# A minibinder for an AraC-type helix-turn-helix protein

The starting design is an 85-residue minibinder that pairs its first strand with a strand of its target, an AraC-type helix-turn-helix protein, and lays its helices against largely hydrophobic surfaces.

Target sequence: MVDIYIKDVSGNIIFREKMELSKVSELLLLVKKFTIPSSSLSGAGWTEKETDTFTAIAEMIGNELSRNFSIQELANHAGMNRTKLQAGFKQVYKKTINSFTHDLKMERAKVLLTAAQGIGLKEIAGMLGYRYTNHFSAAFKKKFGISPSTFKNNNYRN

Starting binder: MSEKDKKILREFLPPFYRMLEETKKKAKKEGIKRMELFIRYKDEKIDVEESMKFTLEEIELNPEFVVLRTMRLLEKVLKAVKEKQ

Modelled complex:
Amino acid sequence: MVDIYIKDVSGNIIFREKMELSKVSELLLLVKKFTIPSSSLSGAGWTEKETDTFTAIAEMIGNELSRNFSIQELANHAGMNRTKLQAGFKQVYKKTINSFTHDLKMERAKVLLTAAQGIGLKEIAGMLGYRYTNHFSAAFKKKFGISPSTFKNNNYRN
Amino acid sequence: MSEKDKKILREFLPPFYRMLEETKKKAKKEGIKRMELFIRYKDEKIDVEESMKFTLEEIELNPEFVVLRTMRLLEKVLKAVKEKQ
Repeated sequence: MVDIYIKDVSGNIIFREKMELSKVSELLLLVKKFTIPSSSLSGAGWTEKETDTFTAIAEMIGNELSRNFSIQELANHAGMNRTKLQAGFKQVYKKTINSFTHDLKMERAKVLLTAAQGIGLKEIAGMLGYRYTNHFSAAFKKKFGISPSTFKNNNYRN
Repeated sequence: MSEKDKKILREFLPPFYRMLEETKKKAKKEGIKRMELFIRYKDEKIDVEESMKFTLEEIELNPEFVVLRTMRLLEKVLKAVKEKQ
């Protein structure tokens, strides 16, 4: 029997299933028969270690949004060149690294605007890596259709 | 991955898509964003385990690729088991 299980970061089991070894072998032969040489399907032959690296890059971006990492800095951290990192990240996340980062900043901005009394727009902009508050405000309005000030007033707990 | 490839995977790999759907539902409910999938074969002489990390967003944006990664992980385990037998 092959044991298949999924854990969260705390080690808690989210999912568990067992499969007979013969069934797993049959399914793998079927997958190979119908199309998908593991080396050619993704177009670049990403290893599991490389795919894990793309996940780690996304986490690094999300944990340090104020840092404004360059693609070269991320590539150095990943141990791969910029072209390979960008192609692999886009394949996994369906977004460029820059688009992924921008969207994450905008969602984090919504959380910060609704969750905390006493934090001004300048401070939020700085937490999200904007040097200028007006650039943050413009990006937020472009993404969501209303200014950060209007969003905060509409969603501020009274 | 082509639409033909996606259709074949969904026809012949339903248990793995069910696993991903159940995992996605539980992860959303509990606020879980990062996960690790393990595949283990153990008997009296052989203990092989391989794993891969993935996120809720990967399941949502590209479930077919997560299934393919799972298949590659299974193949790695089977290969290691055969080499140790």

Binder residues E36, F38 and R40 form backbone hydrogen bonds with target K7, Y5 and D3, while helix 4 covers target V24 and L28. All structures and binding effects here are computed, not measured. Each step modifies the incumbent, the best design so far, and its swaps carry forward only where stated.

## Step 1: M19F

M19, in helix 2, rests against target I6 and F15. Swapping it for phenylalanine is predicted to be severely damaging. The ring keeps both neighbors and adds target I4, R16 and E17, so the contacts offer little explanation; a rigid ring may fit less comfortably than flexible methionine.

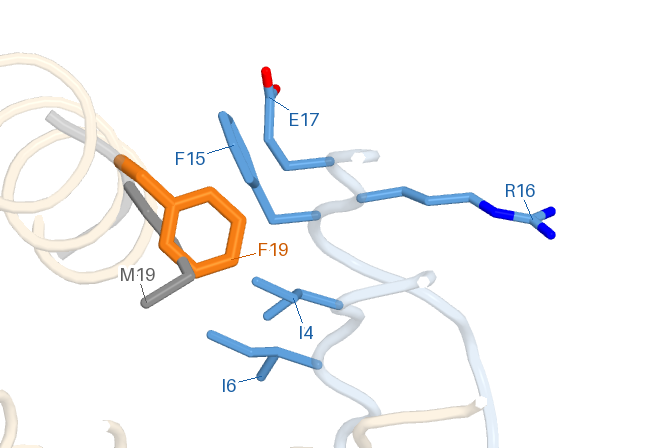
M19F near target I4, I6 and F15, with the old side chain gray, the new one orange and target residues blue. Only one of the repeated predictions is pictured each time, with dashes for its possible hydrogen bonds; only those that persist from model to model count as bonds in the text.

## Step 2: R34P and E49Y

These strand swaps replace R34, salt-bridged to target E59, and E49, hydrogen-bonded to target Y5. The pair is predicted to be tolerated. Proline still touches target E59, while tyrosine finds no steady partner. Both polar links seem dispensable, though new contacts elsewhere may compensate.

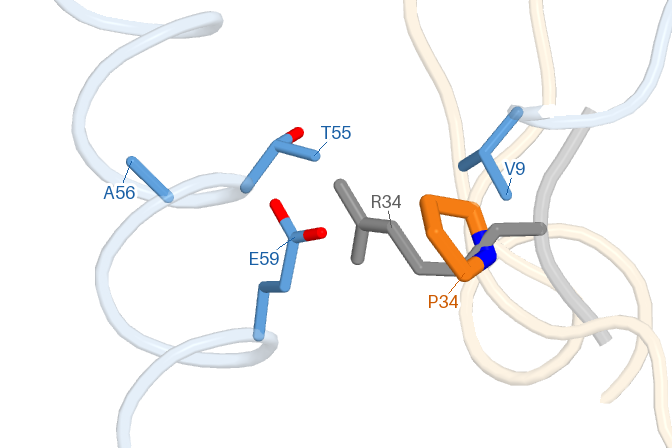
R34P beside target V9, T55, A56 and E59.

## Step 3: E49Y and L74K

E49, the partner of target Y5, again becomes tyrosine, and lysine replaces L74, which meets target V24 and L28 from helix 4. The design scores far below the incumbent. No reliable binding arrangement emerges. Since E49Y is tolerated in step 2, the likely cause is a charge placed against hydrophobic side chains.

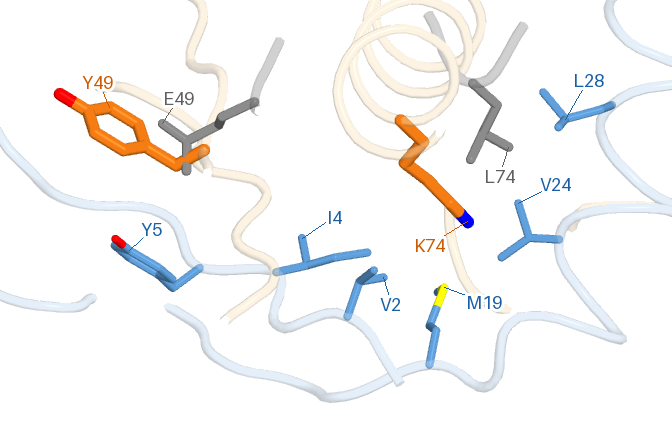
L74K and E49Y with target Y5, V24 and L28.

## Step 4: E57Q

E57 in helix 3 has no consistent target contact. Making it glutamine leaves predicted binding essentially unchanged. The neutral side chain reaches target F100, apparently too small a gain to matter.

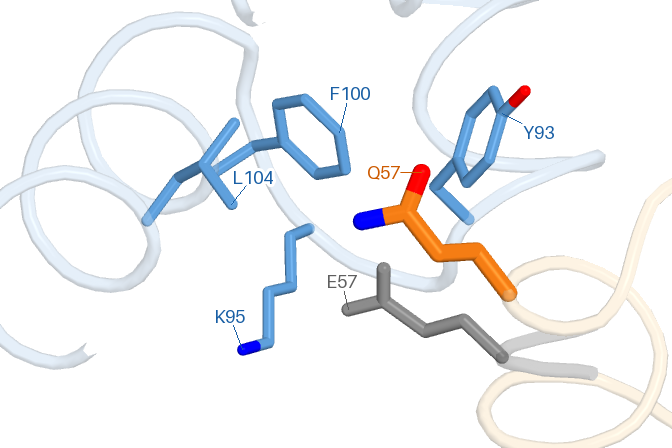
E57Q near target Y93, K95, F100 and L104.

## Step 5: T23W and F38Y

Tryptophan replaces T23, which touches target I6 from helix 2, and tyrosine replaces F38, which lies against target Y5 and K7. The result scores level with the incumbent. W23 adds target F15 and Y38 preserves the strand contacts, suggesting room for bulk but little reward.

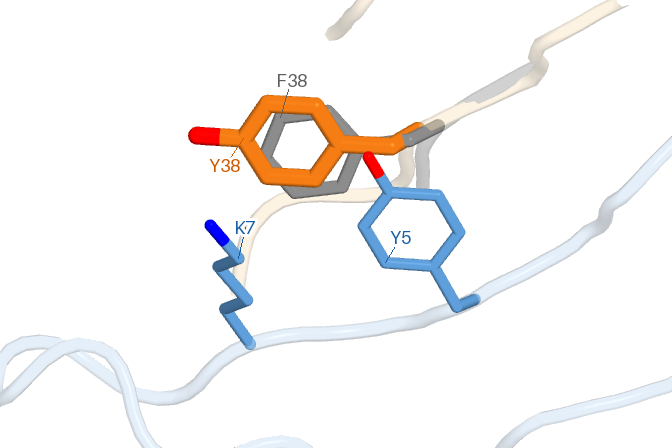
F38Y alongside target Y5 and K7.

## Step 6: K6E and P15Q

Neither K6 in helix 1 nor P15 in helix 2 steadily contacts the target. Swapping both is predicted to strengthen binding, and this design becomes the incumbent. E6 forms a salt bridge with target K94, while Q15 only grazes target M19 and L27. Charge pairing may help, as may removing a helical proline; their contributions cannot be separated.

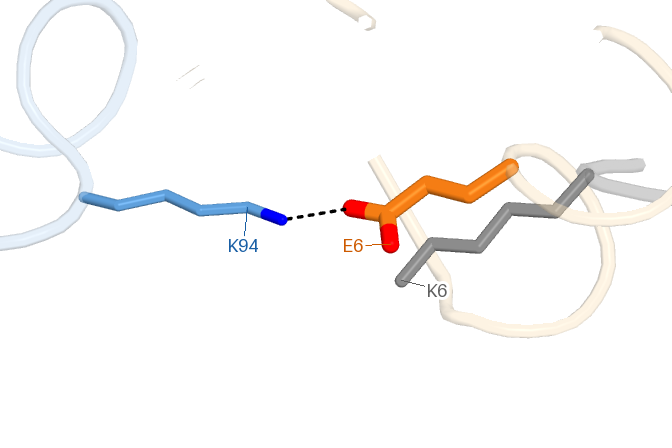
K6E and target K94.

## Step 7: F54D and E58K

F54 in strand 2 touches target I6; E58 in helix 3 hydrogen-bonds to target T55 and Y93. Swapping them for aspartate and lysine is predicted to be neutral. D54 loses contact, while K58 keeps the bond to target T55 and still leans on V92 and Y93. The lost ring appears nonessential, unless the swaps offset each other.

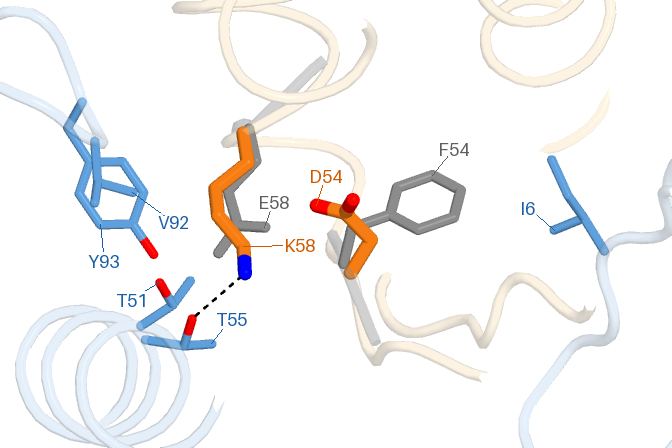
F54D and E58K with target I6, T55, V92 and Y93.

## Step 8: E57K

In the incumbent, E57 lies against target F100. Reversing its charge is predicted to be advantageous, and E57K is kept. Lysine contacts both target Y93 and F100. Its long aliphatic stem may suit these rings better than glutamine, which reaches only F100 in step 4.

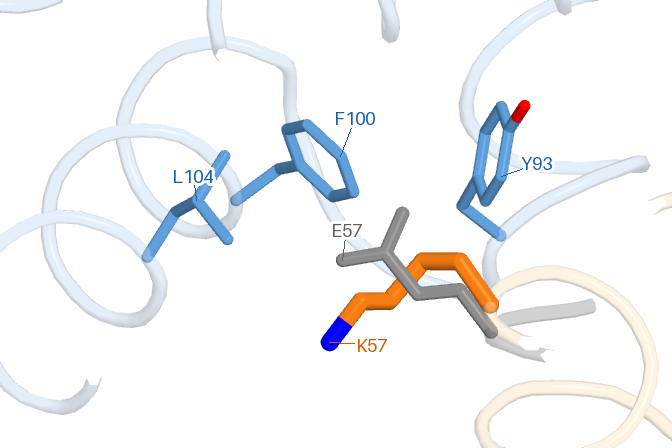
E57K beside target Y93, F100 and L104.

## Step 9: L78Y

L78 in helix 4 covers target L21, S25 and L28. Tyrosine here scores about the same. It adds contact with target V24 and a hydrogen bond to S25, perhaps only repaying the cost of taking its hydroxyl out of water.

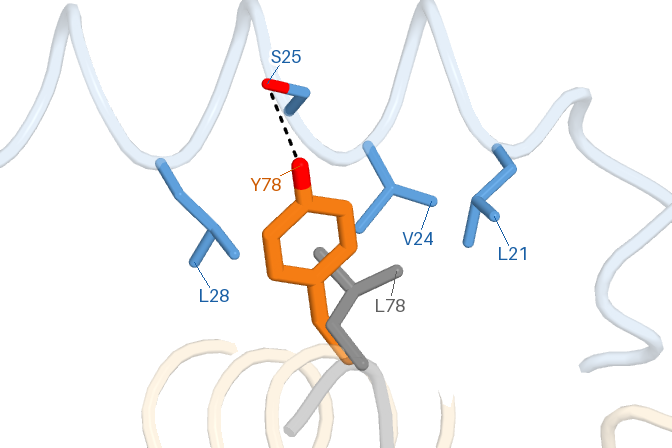
L78Y among target L21, V24, S25 and L28.

## Step 10: L61S

Serine replaces L61, a helix 3 residue nestled against target Y93, K95 and F100. This is predicted to weaken binding. Of those contacts only Y93 survives, suggesting that the site needs leucine's hydrophobic bulk.

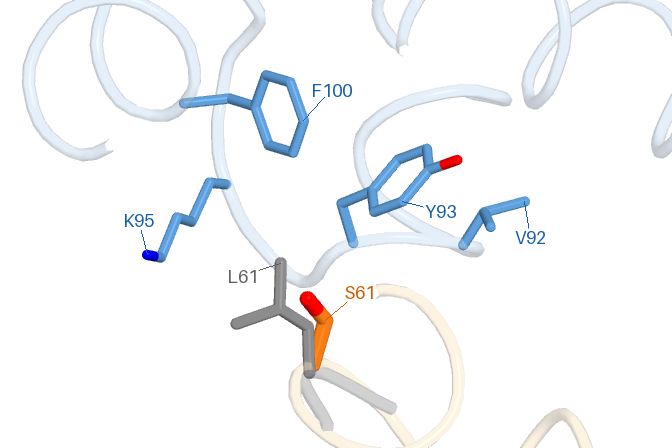
L61S with target V92, Y93, K95 and F100.

## Step 11: K57Y and L61A

K57 and L61, which share target Y93 and F100, become tyrosine and alanine. The combination scores far below the incumbent. Y57 spreads onto target A58, E59 and L104, but A61 retains only target Y93. Shortening L61 probably hurts again, although the tyrosine may contribute.

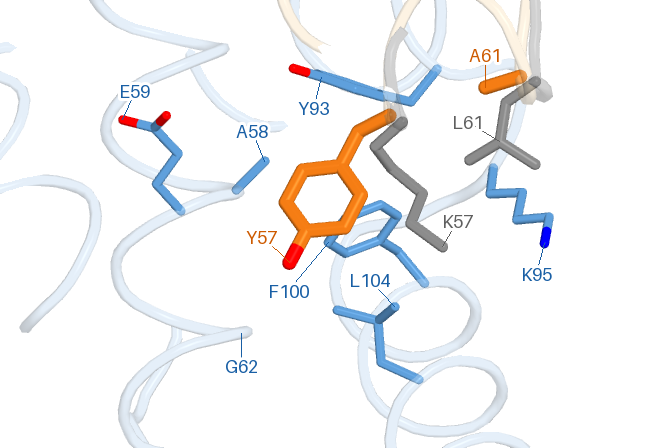
K57Y and L61A near target E59, Y93, K95 and F100.

## Step 12: R69H

R69 in helix 4 contacts target W46 and T51 and forms a salt bridge with target E48. Histidine in its place is predicted to be damaging. It engages target S39, S40 and L41 instead, and the binder shifts, pulling K57 off its aromatic partners. Arginine's reach and charge probably help position the binder.

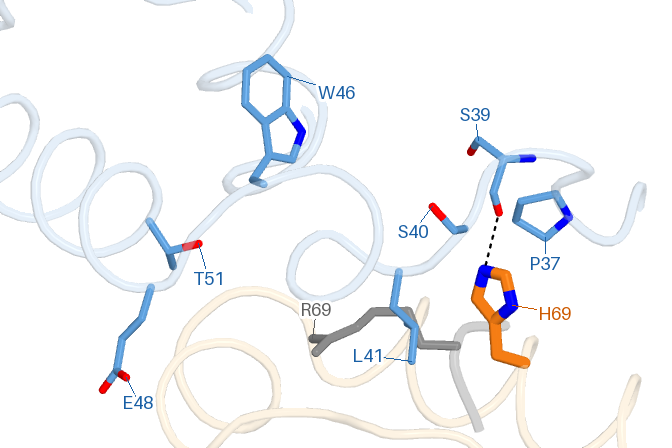
R69H with target S39, L41, W46 and E48.

## Step 13: M35F

M35 in strand 1 sits against target I6 and I14. A phenylalanine swap is predicted to be tolerated. The ring meets the same pair, so either hydrophobic side chain seems adequate.

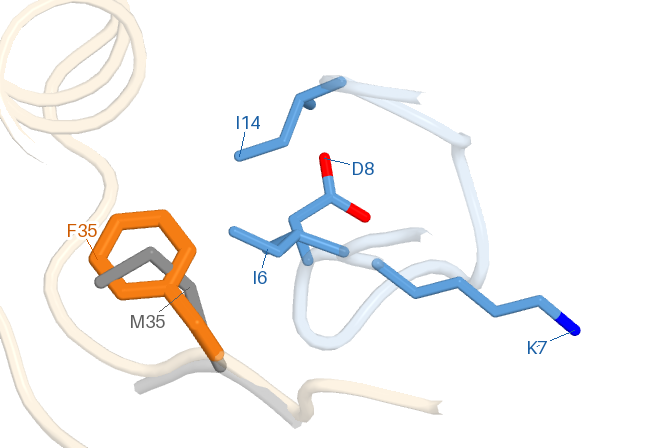
M35F beside target I6 and I14.

## Step 14: L68R

Arginine replaces L68, which only brushes target L41 from helix 4. The variant scores below the incumbent. R68 touches target S39, while binder R69 and R72 both lose target W46. Another positive charge may unsettle these nearby arginines.

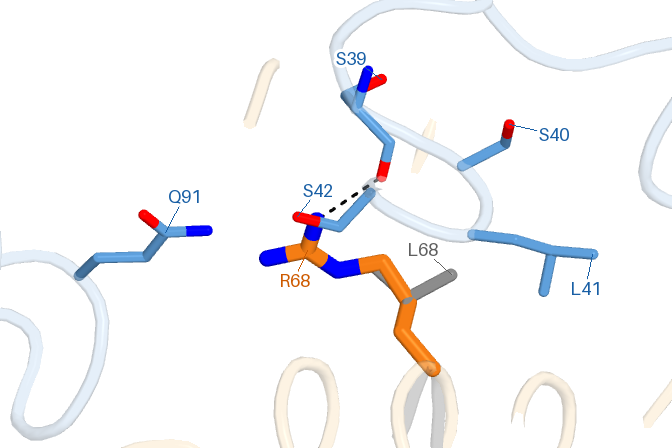
L68R near target S39, L41 and Q91.

## Step 15: F38E

F38, lying across target Y5 and K7, becomes glutamate. Predicted binding holds steady. The backbone bond to target Y5 persists, and a salt bridge to K7 plausibly makes up for the lost ring.

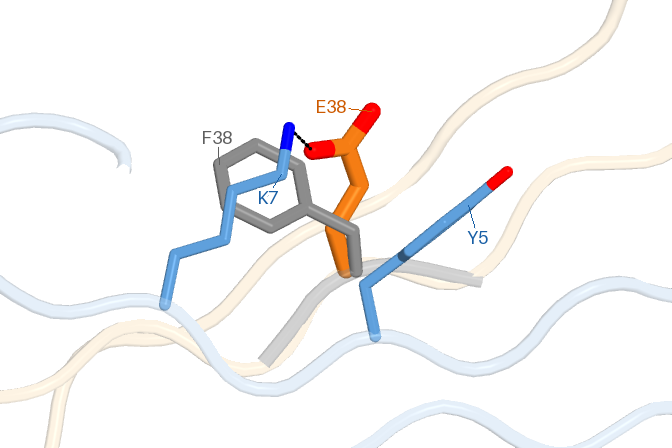
F38E alongside target Y5 and K7.

## Step 16: E58Q

E58 hydrogen-bonds to target T55 and Y93 and rests on V92 and Y93. Swapping it for glutamine is predicted to strengthen binding, giving a new incumbent. Its contacts are unchanged and do not explain the gain. An amide may be cheaper to bury than either glutamate or the lysine of step 7.

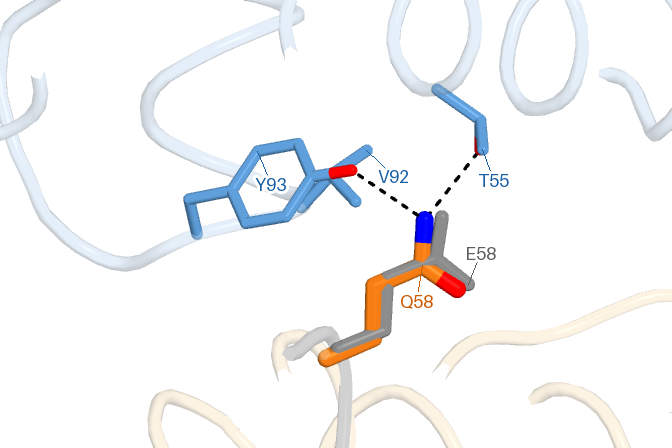
E58Q with target T55, V92 and Y93.

## Step 17: F54V and R69P

Valine replaces F54, next to target I6, and proline replaces R69, the partner of target W46 and E48. Together they are predicted to be highly damaging. Neither new residue holds a target contact, and binder K57 again loses its partners. Steps 7 and 12 point to R69P, which removes a salt bridge and may distort helix 4.

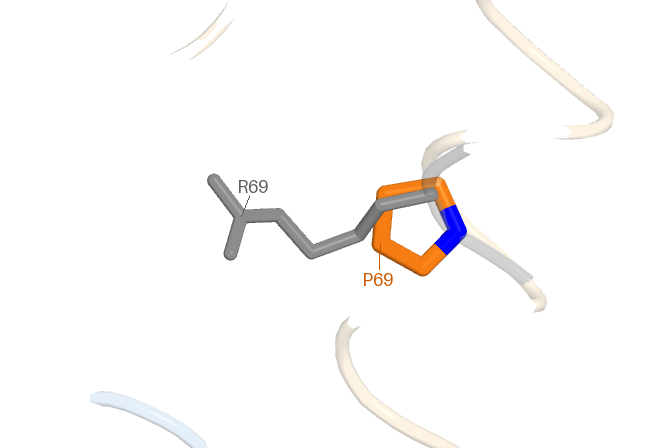
R69P, with the old binder overlaid on the new pose and no target residue near enough to draw.

## Step 18: E75P

E75 in helix 4 touches target L28 and pairs with the charge of target K32. Proline here is predicted to weaken binding greatly. It keeps the L28 contact but loses the salt bridge, and binder F65 and R69 lose target W46, consistent with a disturbed helix.

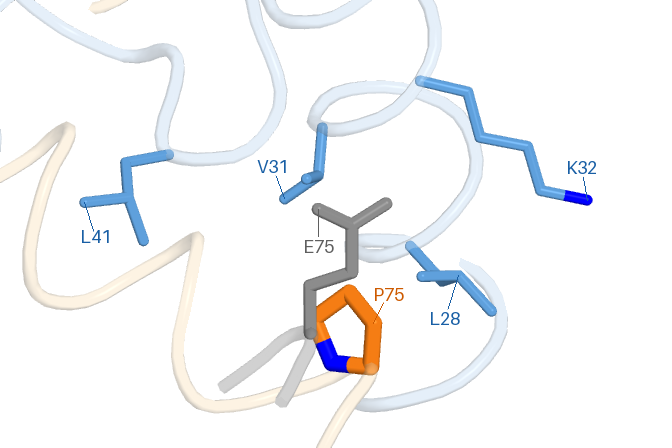
E75P near target L28, V31 and K32.

## The resulting design

The best design carries K6E, P15Q, E57K and E58Q. It scores far above the start and has a confidently predicted interface.

Final binder: MSEKDEKILREFLPQFYRMLEETKKKAKKEGIKRMELFIRYKDEKIDVEESMKFTLKQIELNPEFVVLRTMRLLEKVLKAVKEKQ

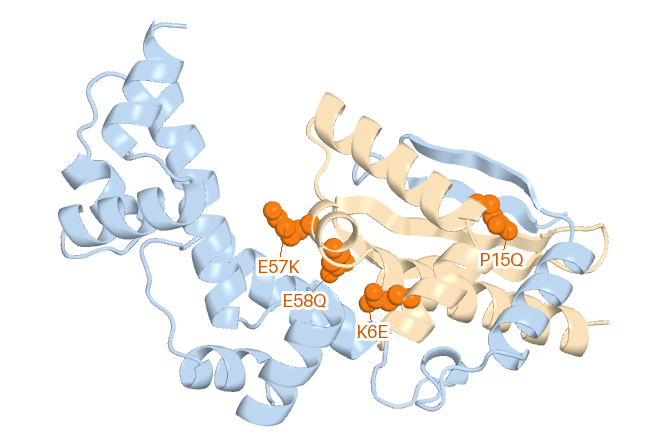
The final complex, with the target pale blue, the binder pale orange and the K6E, P15Q, E57K and E58Q side chains as orange spheres.

## What this target wants

The predictions favor backbone pairing through binder positions 36, 38 and 40, supported by well-fitted hydrophobic side chains: methionine at 19 against target I6 and F15, leucine at 61 against target Y93 and F100, and probably leucine at 74 against target V24. Binder positions 23, 35, 38 and 78 accept alternatives without clear gain.

Around target Y93, they favor lysine at binder position 57 and neutral glutamine at 58. Binder R69 and E75 complement target E48 and K32, while binder E6, favored together with Q15, pairs with target K94.

They argue against proline in helix 4, positive charge at binder positions 68 and 74, shorter side chains at 61 and 69, and phenylalanine at 19, even though that ring touches more of the target.